Side-chain replacements in a minibinder against a ketosteroid isomerase-like protein

The target is a ketosteroid isomerase-like protein from Bacteroidota, and the sequence here may be just one domain of it. Its site is formed by several strands, a helical stretch and nearby loops, and it mixes aromatic residues and methionines with polar and charged side chains.

Target sequence: MKKIALSVLVLYISLSGFAQNFTKDENAIKQLIEDYKVSINKADTILGVKVWADIPEVSFIHPRGHEKGWNGVKDNFYGMFRERFKTRDLKSSNETINVYNNVAWVEFYWVYDATFADGTAMQSKGRETQILKKINNNWRIVHVHYSGMPKTGEKEGF

Starting binder, 87 residues: RPRSDDDDSDNADYTAAELFQRYQNAHQNGDAAKLERVKRQQPFFFARQRAIIAASGGGSGSPAARDARAQLKSFRIAMDMYHFFNG

Structure prediction before any mutation:
């Protein structure tokens, strides 16, 4: 009886630990996505350092180009947000998170609302894939690729 | 005076902000025919602003010339940023 009860308890603890670890990674990645959005909305490169990996493989593909390394992202992407917009409001929806060992990929839809210095409003919409890596027990962005929504008269996707 | 929100004539006298809003709305709605009509308005907008600058002697001193230069800059920035996200 005691040996059987101990074995059942150890199995339960192991299963609970496994489920808690999977949920912990998903919750950390959810927080990383929120921190990414805040870093864009504030044009905050100090927060950006904690969101993006600092490795040579960092890569960001967007409709007008390809930024490489954290310095490329910092200077060309965050710099653009700081220089061009008076207000910034990036929102995401339909987030999916897929974790495989120390690598993950995230997909979501986004809407970006902004105003320019003269008060003119802009809204853009699109889709984004991010590749994440767990580095020193912290999830970091290593790749972003986004595009706009399909044009009218075309099916969403291909 | 309020103007009609839907004047598609090539030389309609829109400001930079109005022309950008027309472009953005047509593009967001996927209205290809409307988008082409709004695109045809852009060279006329540019010509109007440059004519104002030229009539002021090309300098930056007159209020009209300063406003026309601001109109050109505002439209260029808005279009550039919009396409940065959309291609």
């Amino acid at each position: 009886m005691k040996k059987i009860a101990l074995s059942v308890l150890v199995l339960y603890i192991s299963l609970s630990g496994f489920a808690q670890n999977f949920t912990k990674d998903e919750n950390a990645i959810k927080q990383l996505i929120e921190d990414y959005k805040v870093s864009i909305n504030k044009a905050d490169t100090i927060l950006g350092v904690k969101v993006w990996a600092d490795i040579p493989e960092v890569s960001f593909i967007h409709p007008r180009g390809h930024e490489k390394g954290w310095n490329g992202v910092k200077d060309n992407f965050y710099g653009m947000f700081r220089e061009r917009f008076k207000t910034r409001d990036l929102k995401s929806s339909n987030e999916t998170i897929n974790v495989y060992n120390n690598v993950a990929w995230v997909e979501f839809y986004w809407v970006y609302d902004a105003t320019f210095a003269d008060g003119t409003a802009m809204q853009s919409k699109g889709r984004e894939t991010q590749i994440l890596k767990k580095i020193n027990n912290n999830w970091r962005i290593v790749h972003v690729h986004y595009s706009g929504m399909p044009k009218t008269g075309e099916k969403e996707g291909f | 005076r309020p103007r009609s929100d839907d004047d598609d004539s090539d030389n309609a006298d829109y400001t930079a902000a109005e022309l950008f809003q027309r472009y953005q709305n047509a593009h967001q709605n996927g209205d290809a025919a409307k988008l082409e009509r709004v695109k045809r308005q852009q060279p006329f907008f540019f010509a109007r602003q440059r004519a104002i600058i030229a009539a002021s002697g090309g300098g930056s001193g007159s209020p009209a010339a300063r406003d026309a230069r601001a109109q050109l800059k505002s439209f260029r920035i808005a279009m550039d940023m919009y396409h940065f996200f959309n291609g």

The binder meets the site mainly through its first and third helices. All structures and binding effects here are model predictions, so experiments could tell a different story. Each variant is made from the running best, initially the starting binder, and compared with it.

The first variant is F20Q, in helix 1, where the binder's phenylalanine rests against target T120 and M122. Predicted affinity is much lower. The glutamine finds no stable contact, and binder Q21 and Y82 lose their hold on the target's A121 backbone and M122, respectively. The ring probably provides a nonpolar support that also positions its neighbours, and F20 stays.

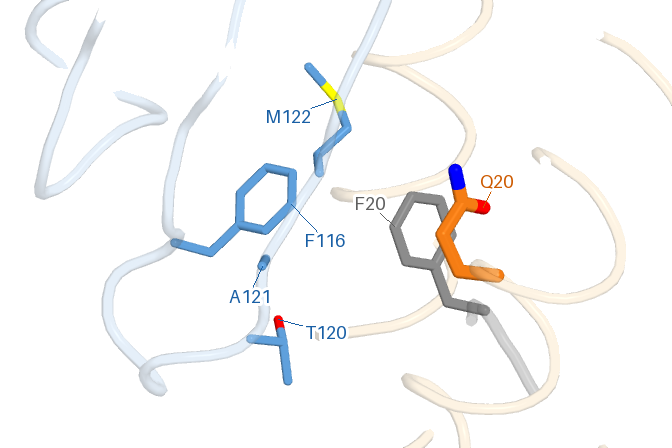
F20Q beside target F116, T120, A121 and M122, with the old side chain in gray, the new one in orange and target residues in blue. These views use one predicted model apiece and draw its polar contacts as dashes; some don't hold up in repeat predictions, and the text doesn't count them.

F85D replaces a helix 3 phenylalanine that sits among target F81, W110, Y112, M122, S124, Y146 and the target's own F85. This gives far lower predicted affinity and is discarded. The aspartate cannot be placed reliably, so the explanation rests on chemistry: a short carboxylate would fill little of this aromatic pocket and be costly to strip of water.

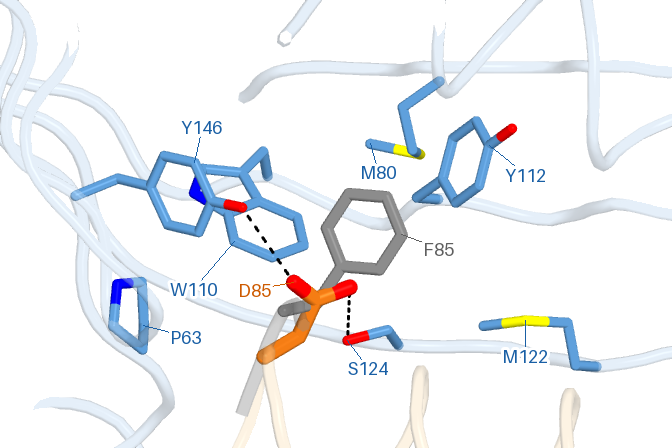
Binder F85D with target residues including W110, Y112, M122 and Y146.

D80E/F84M/N86R also changes helix 3. Binder D80 holds target R64 through a salt bridge and a backbone hydrogen bond, F84 lies against target H62, R64, F77 and M80, and N86 hydrogen-bonds to target S124. Predicted affinity is lower, so none is kept. E80 only grazes R64, M84 retains just R64 and M80, and R86 brushes target P63, S124 and G148. The lost polar bonds may be responsible, but the three effects cannot be separated.

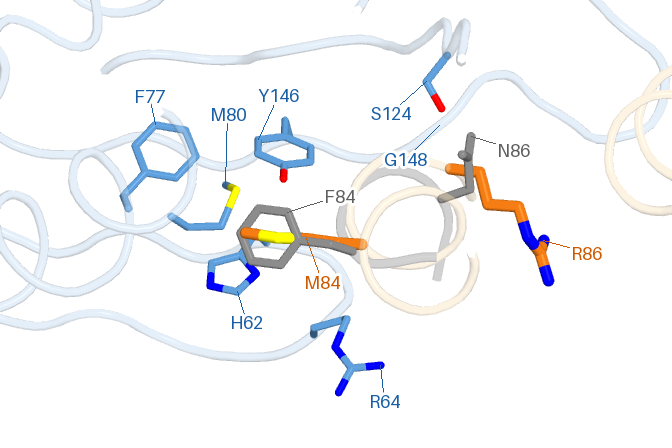
F84M and N86R with target H62, R64, F77, M80 and S124.

In F20S/N29T/A78I, the original binder residues are F20, on target T120 and M122, N29, lightly touching target T152, and A78, against target F116. The variant has much lower predicted affinity and is dropped. I78 reaches both F116 and T120, but S20 hardly meets T120, T29 has no lasting contact, and binder Q21 again loses its hydrogen bond. The resemblance to F20Q makes removal of the ring the likeliest cause.

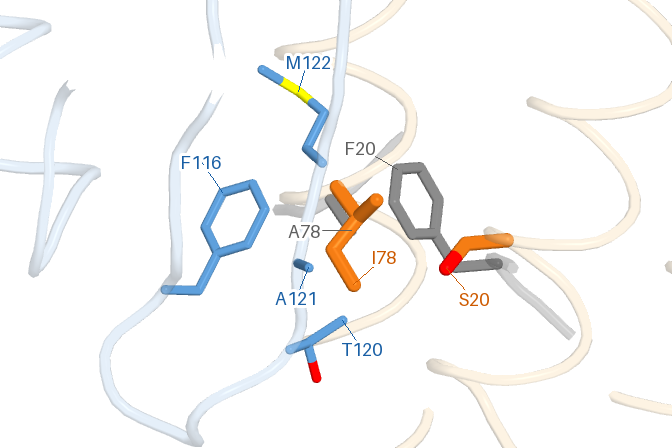
A78I and F20S with target F116, T120, A121 and M122.

D31A/D80R/Y82N alters a binder loop aspartate that skims target T152, the aspartate paired with target R64, and the tyrosine lying on target M122. Predicted affinity comes out far lower, leaving the running best as it was. A31 makes no steady contact, and R80 and N82 keep only faint ones, although binder M81 now reaches M122. Putting a positive charge beside R64 and losing the ring at 82 are both plausible penalties.

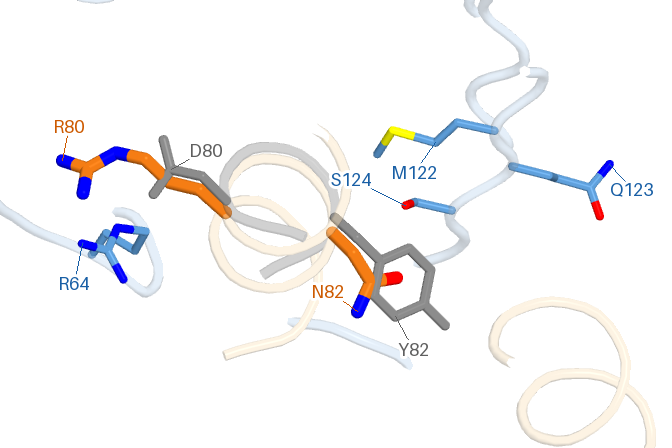
D80R and Y82N with target R64, M122, Q123 and S124.

Y82F removes only the hydroxyl from the binder tyrosine on target M122. Predicted affinity is about the same, and Y82 stays. The phenylalanine still lies on M122, and binder Q24 gains a hydrogen bond to the target's A121 backbone. The hydroxyl appears dispensable for this packing.

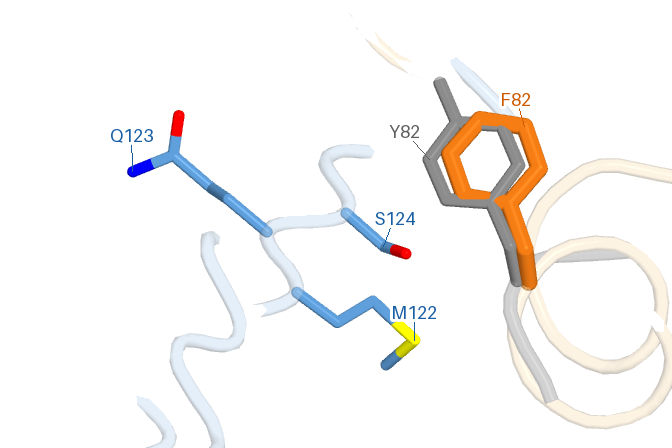
Y82F beside target M122, Q123 and S124.

A17S changes a helix 1 alanine that only just reaches target T120. Predicted affinity is higher, and this becomes the running best. The serine sits against T120 and hydrogen-bonds to it. A small hydroxyl-bearing side chain probably suits the gap because it can pair with the threonine without crowding it.

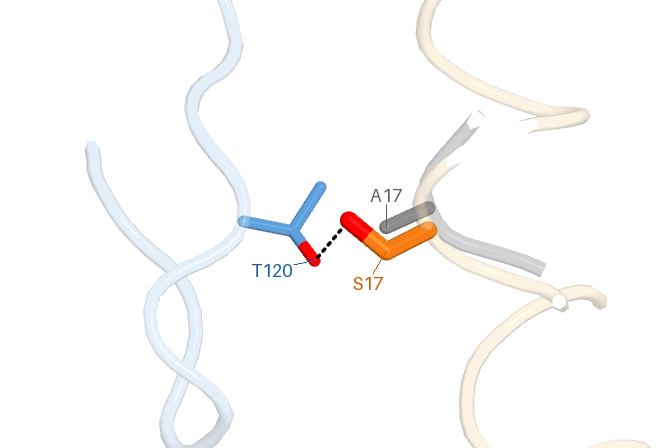
A17S next to target T120.

With S17 in place, Q21N shortens the binder glutamine that hydrogen-bonds to the backbone of target A121. There is little change in predicted affinity, so Q21 remains. The asparagine loses the bond and merely brushes target T120 and A121, which suggests that this bond contributes little here.

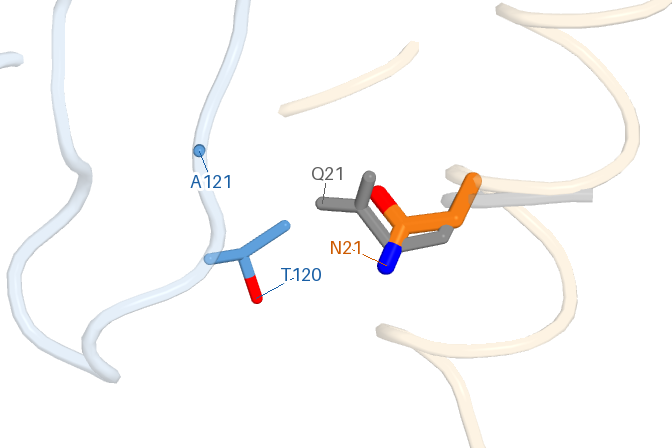
Q21N near target T120 and A121.

F46Y adds a hydroxyl to a helix 2 residue with no stable target contact. Predicted affinity is essentially unchanged, and the replacement is not carried forward. The tyrosine does not engage the target either, presumably because the position lies away from the interface.

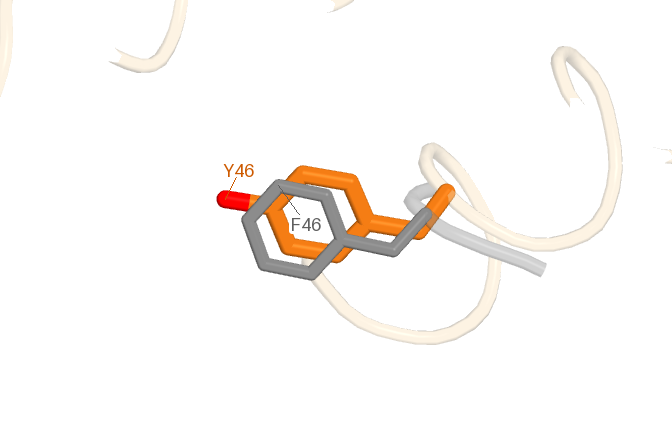
F46Y on the binder, with no target residue close enough to draw.

F84T puts a small polar residue in place of the binder ring that lies against target H62, R64, F77 and M80. Predicted affinity holds about level, and the running best keeps F84. The threonine touches R64, and its backbone hydrogen-bonds to target Y146. That bond may offset the lost packing, or the ring may matter less than its many neighbours suggest.

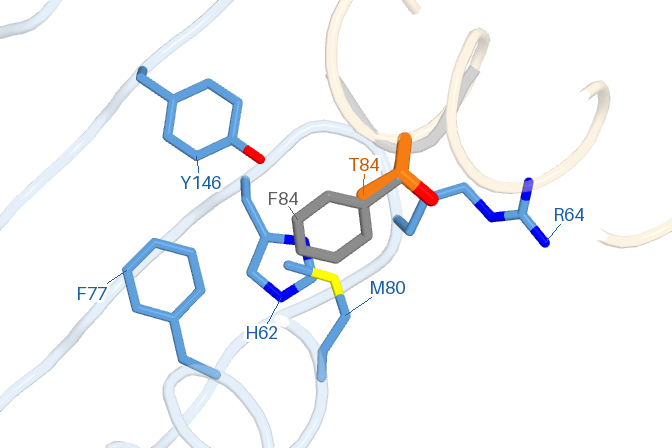
F84T with target H62, R64, F77, M80 and Y146.

F85R returns to the binder phenylalanine in the pocket lined by target F81, W110, Y112 and Y146. The result is similar predicted affinity, and the phenylalanine is retained. Arginine packs against those residues and target S124 and hydrogen-bonds to Y146. Binder M81 and F84 also gain contact with target F81, and F84 with target F60. Unlike aspartate, arginine has a long chain and a flat cationic tip that can lie against aromatic rings, which probably explains the difference.

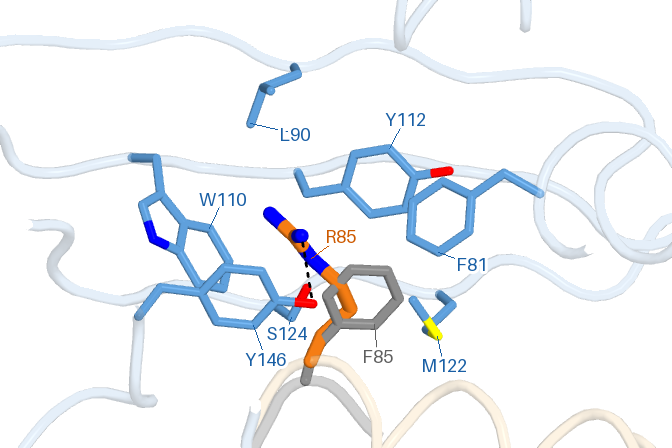
Binder F85R among target F81, W110, Y112, S124 and Y146.

A32E/G59S/N86H spans three parts of the binder. A32 in helix 2 and G59 in a loop have no steady target contact, while N86 hydrogen-bonds to target S124 and, through its backbone, to target K151. Predicted affinity is higher, and all three enter the running best. E32 forms a salt bridge with K151, S59 stays unengaged, and H86 both bonds to S124 and packs against it. Nearby, binder F84 gains contact with target F81, while binder F85 loses touch with the target's F85. Either the charge pair or the histidine's added surface could help, but this variant cannot distinguish them.

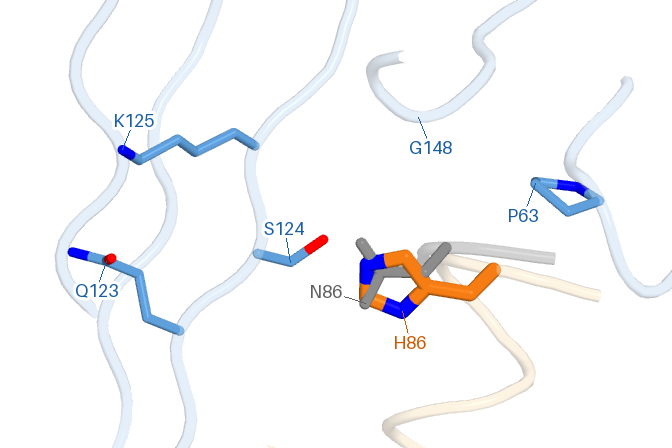
N86H with target P63, Q123, S124, K125 and G148.

A78G/F84Y/H86F replaces the binder alanine on target F116, the phenylalanine now against target F60, H62, F77, M80 and F81, and the histidine bonded to target S124. Much lower predicted affinity follows, and the set is rejected. G78 scarcely reaches F116. Y84 hydrogen-bonds to H62 and touches target R64 but leaves F60 and F81, while F86 lies on target S124 and G148 without a hydrogen bond. Glycine's tendency to loosen a helix, the altered ring packing and the missing S124 bond could each contribute.

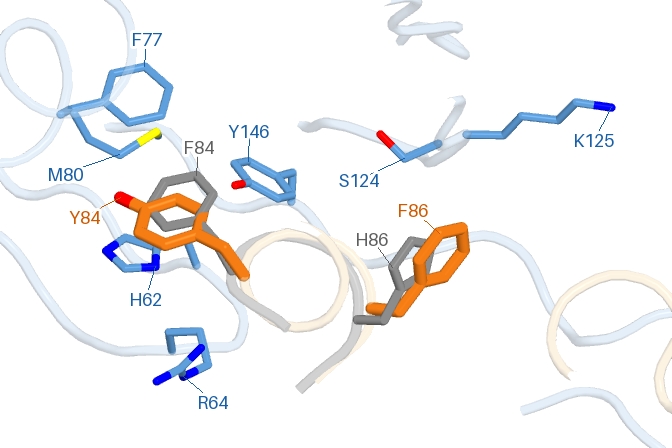
F84Y and H86F with target H62, R64, F77, M80 and S124.

A78Q changes that same alanine against target F116, this time alone. Predicted affinity is higher, and Q78 joins the running best. The glutamine keeps the F116 contact, packs against target T120 and hydrogen-bonds to target D118 and T120. It seems to suit this mixed surface, with a nonpolar stem for packing and an amide for the polar groups.

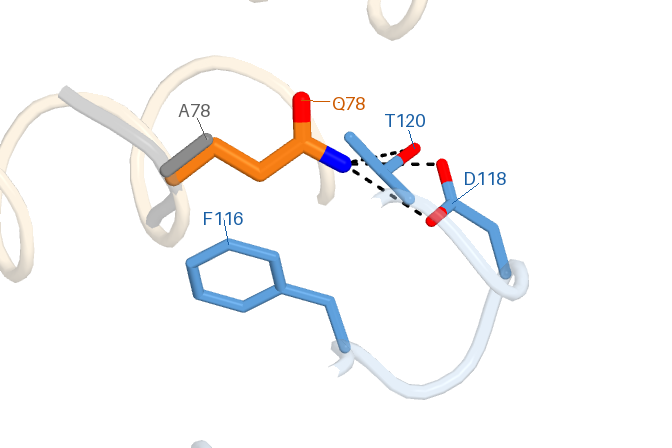
A78Q beside target F116, D118 and T120.

E32Q removes the charge from the binder glutamate paired with target K151. Predicted affinity barely moves, and E32 stays. The glutamine has no lasting target contact, so the salt bridge appears to add little. That points toward N86H as the source of the earlier joint gain, although it is never tested alone.

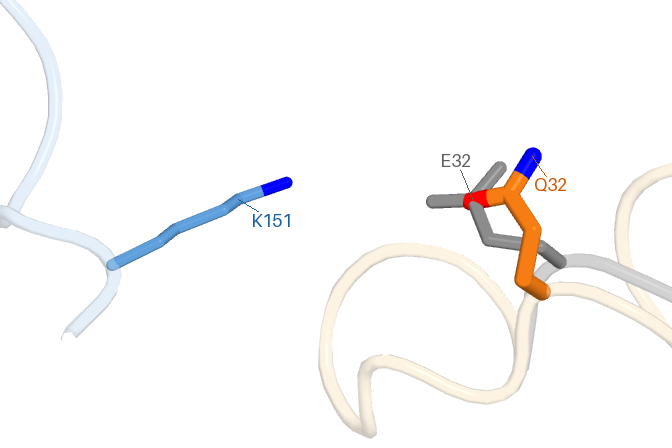
E32Q near target K151.

The best design overall is A17S/A32E/G59S/A78Q/N86H. Its predicted affinity is much higher than that of the starting binder, and its interface is modelled with confidence.

Final sequence: RPRSDDDDSDNADYTASELFQRYQNAHQNGDEAKLERVKRQQPFFFARQRAIIAASGGSSGSPAARDARAQLKSFRIQMDMYHFFHG

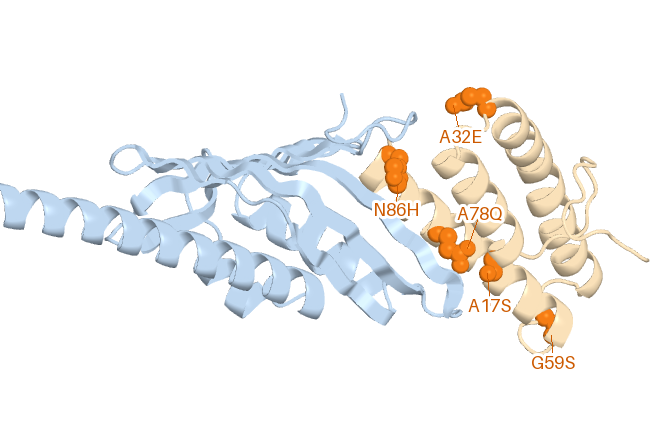
The final complex, with the target in pale blue, the binder in pale orange and side chains that differ from the start as orange spheres.

For this target, the predictions favor nonpolar packing bordered by well-placed hydrogen bonds. Around target F116, D118, T120 and M122, that means a phenylalanine at binder position 20, a small hydroxyl at 17 and a longer amide at 78, each supported by a single replacement. The aromatic pocket around target W110, Y112 and Y146 calls for a large side chain at binder position 85, with phenylalanine and arginine about equal.

More tentatively, since the evidence comes largely from combined replacements, the predictions favor binder D80 facing target R64, an aromatic ring at 82 on target M122, and a residue at 86, such as histidine, that both packs against and hydrogen-bonds to target S124. Binder positions 21, 32, 46 and 84 tolerate the single replacements tried. The clearest things to avoid are a polar side chain at 20 and a short acid at 85, while a positive charge at 80, glycine at 78 and loss of the hydrogen bond at 86 all warrant caution.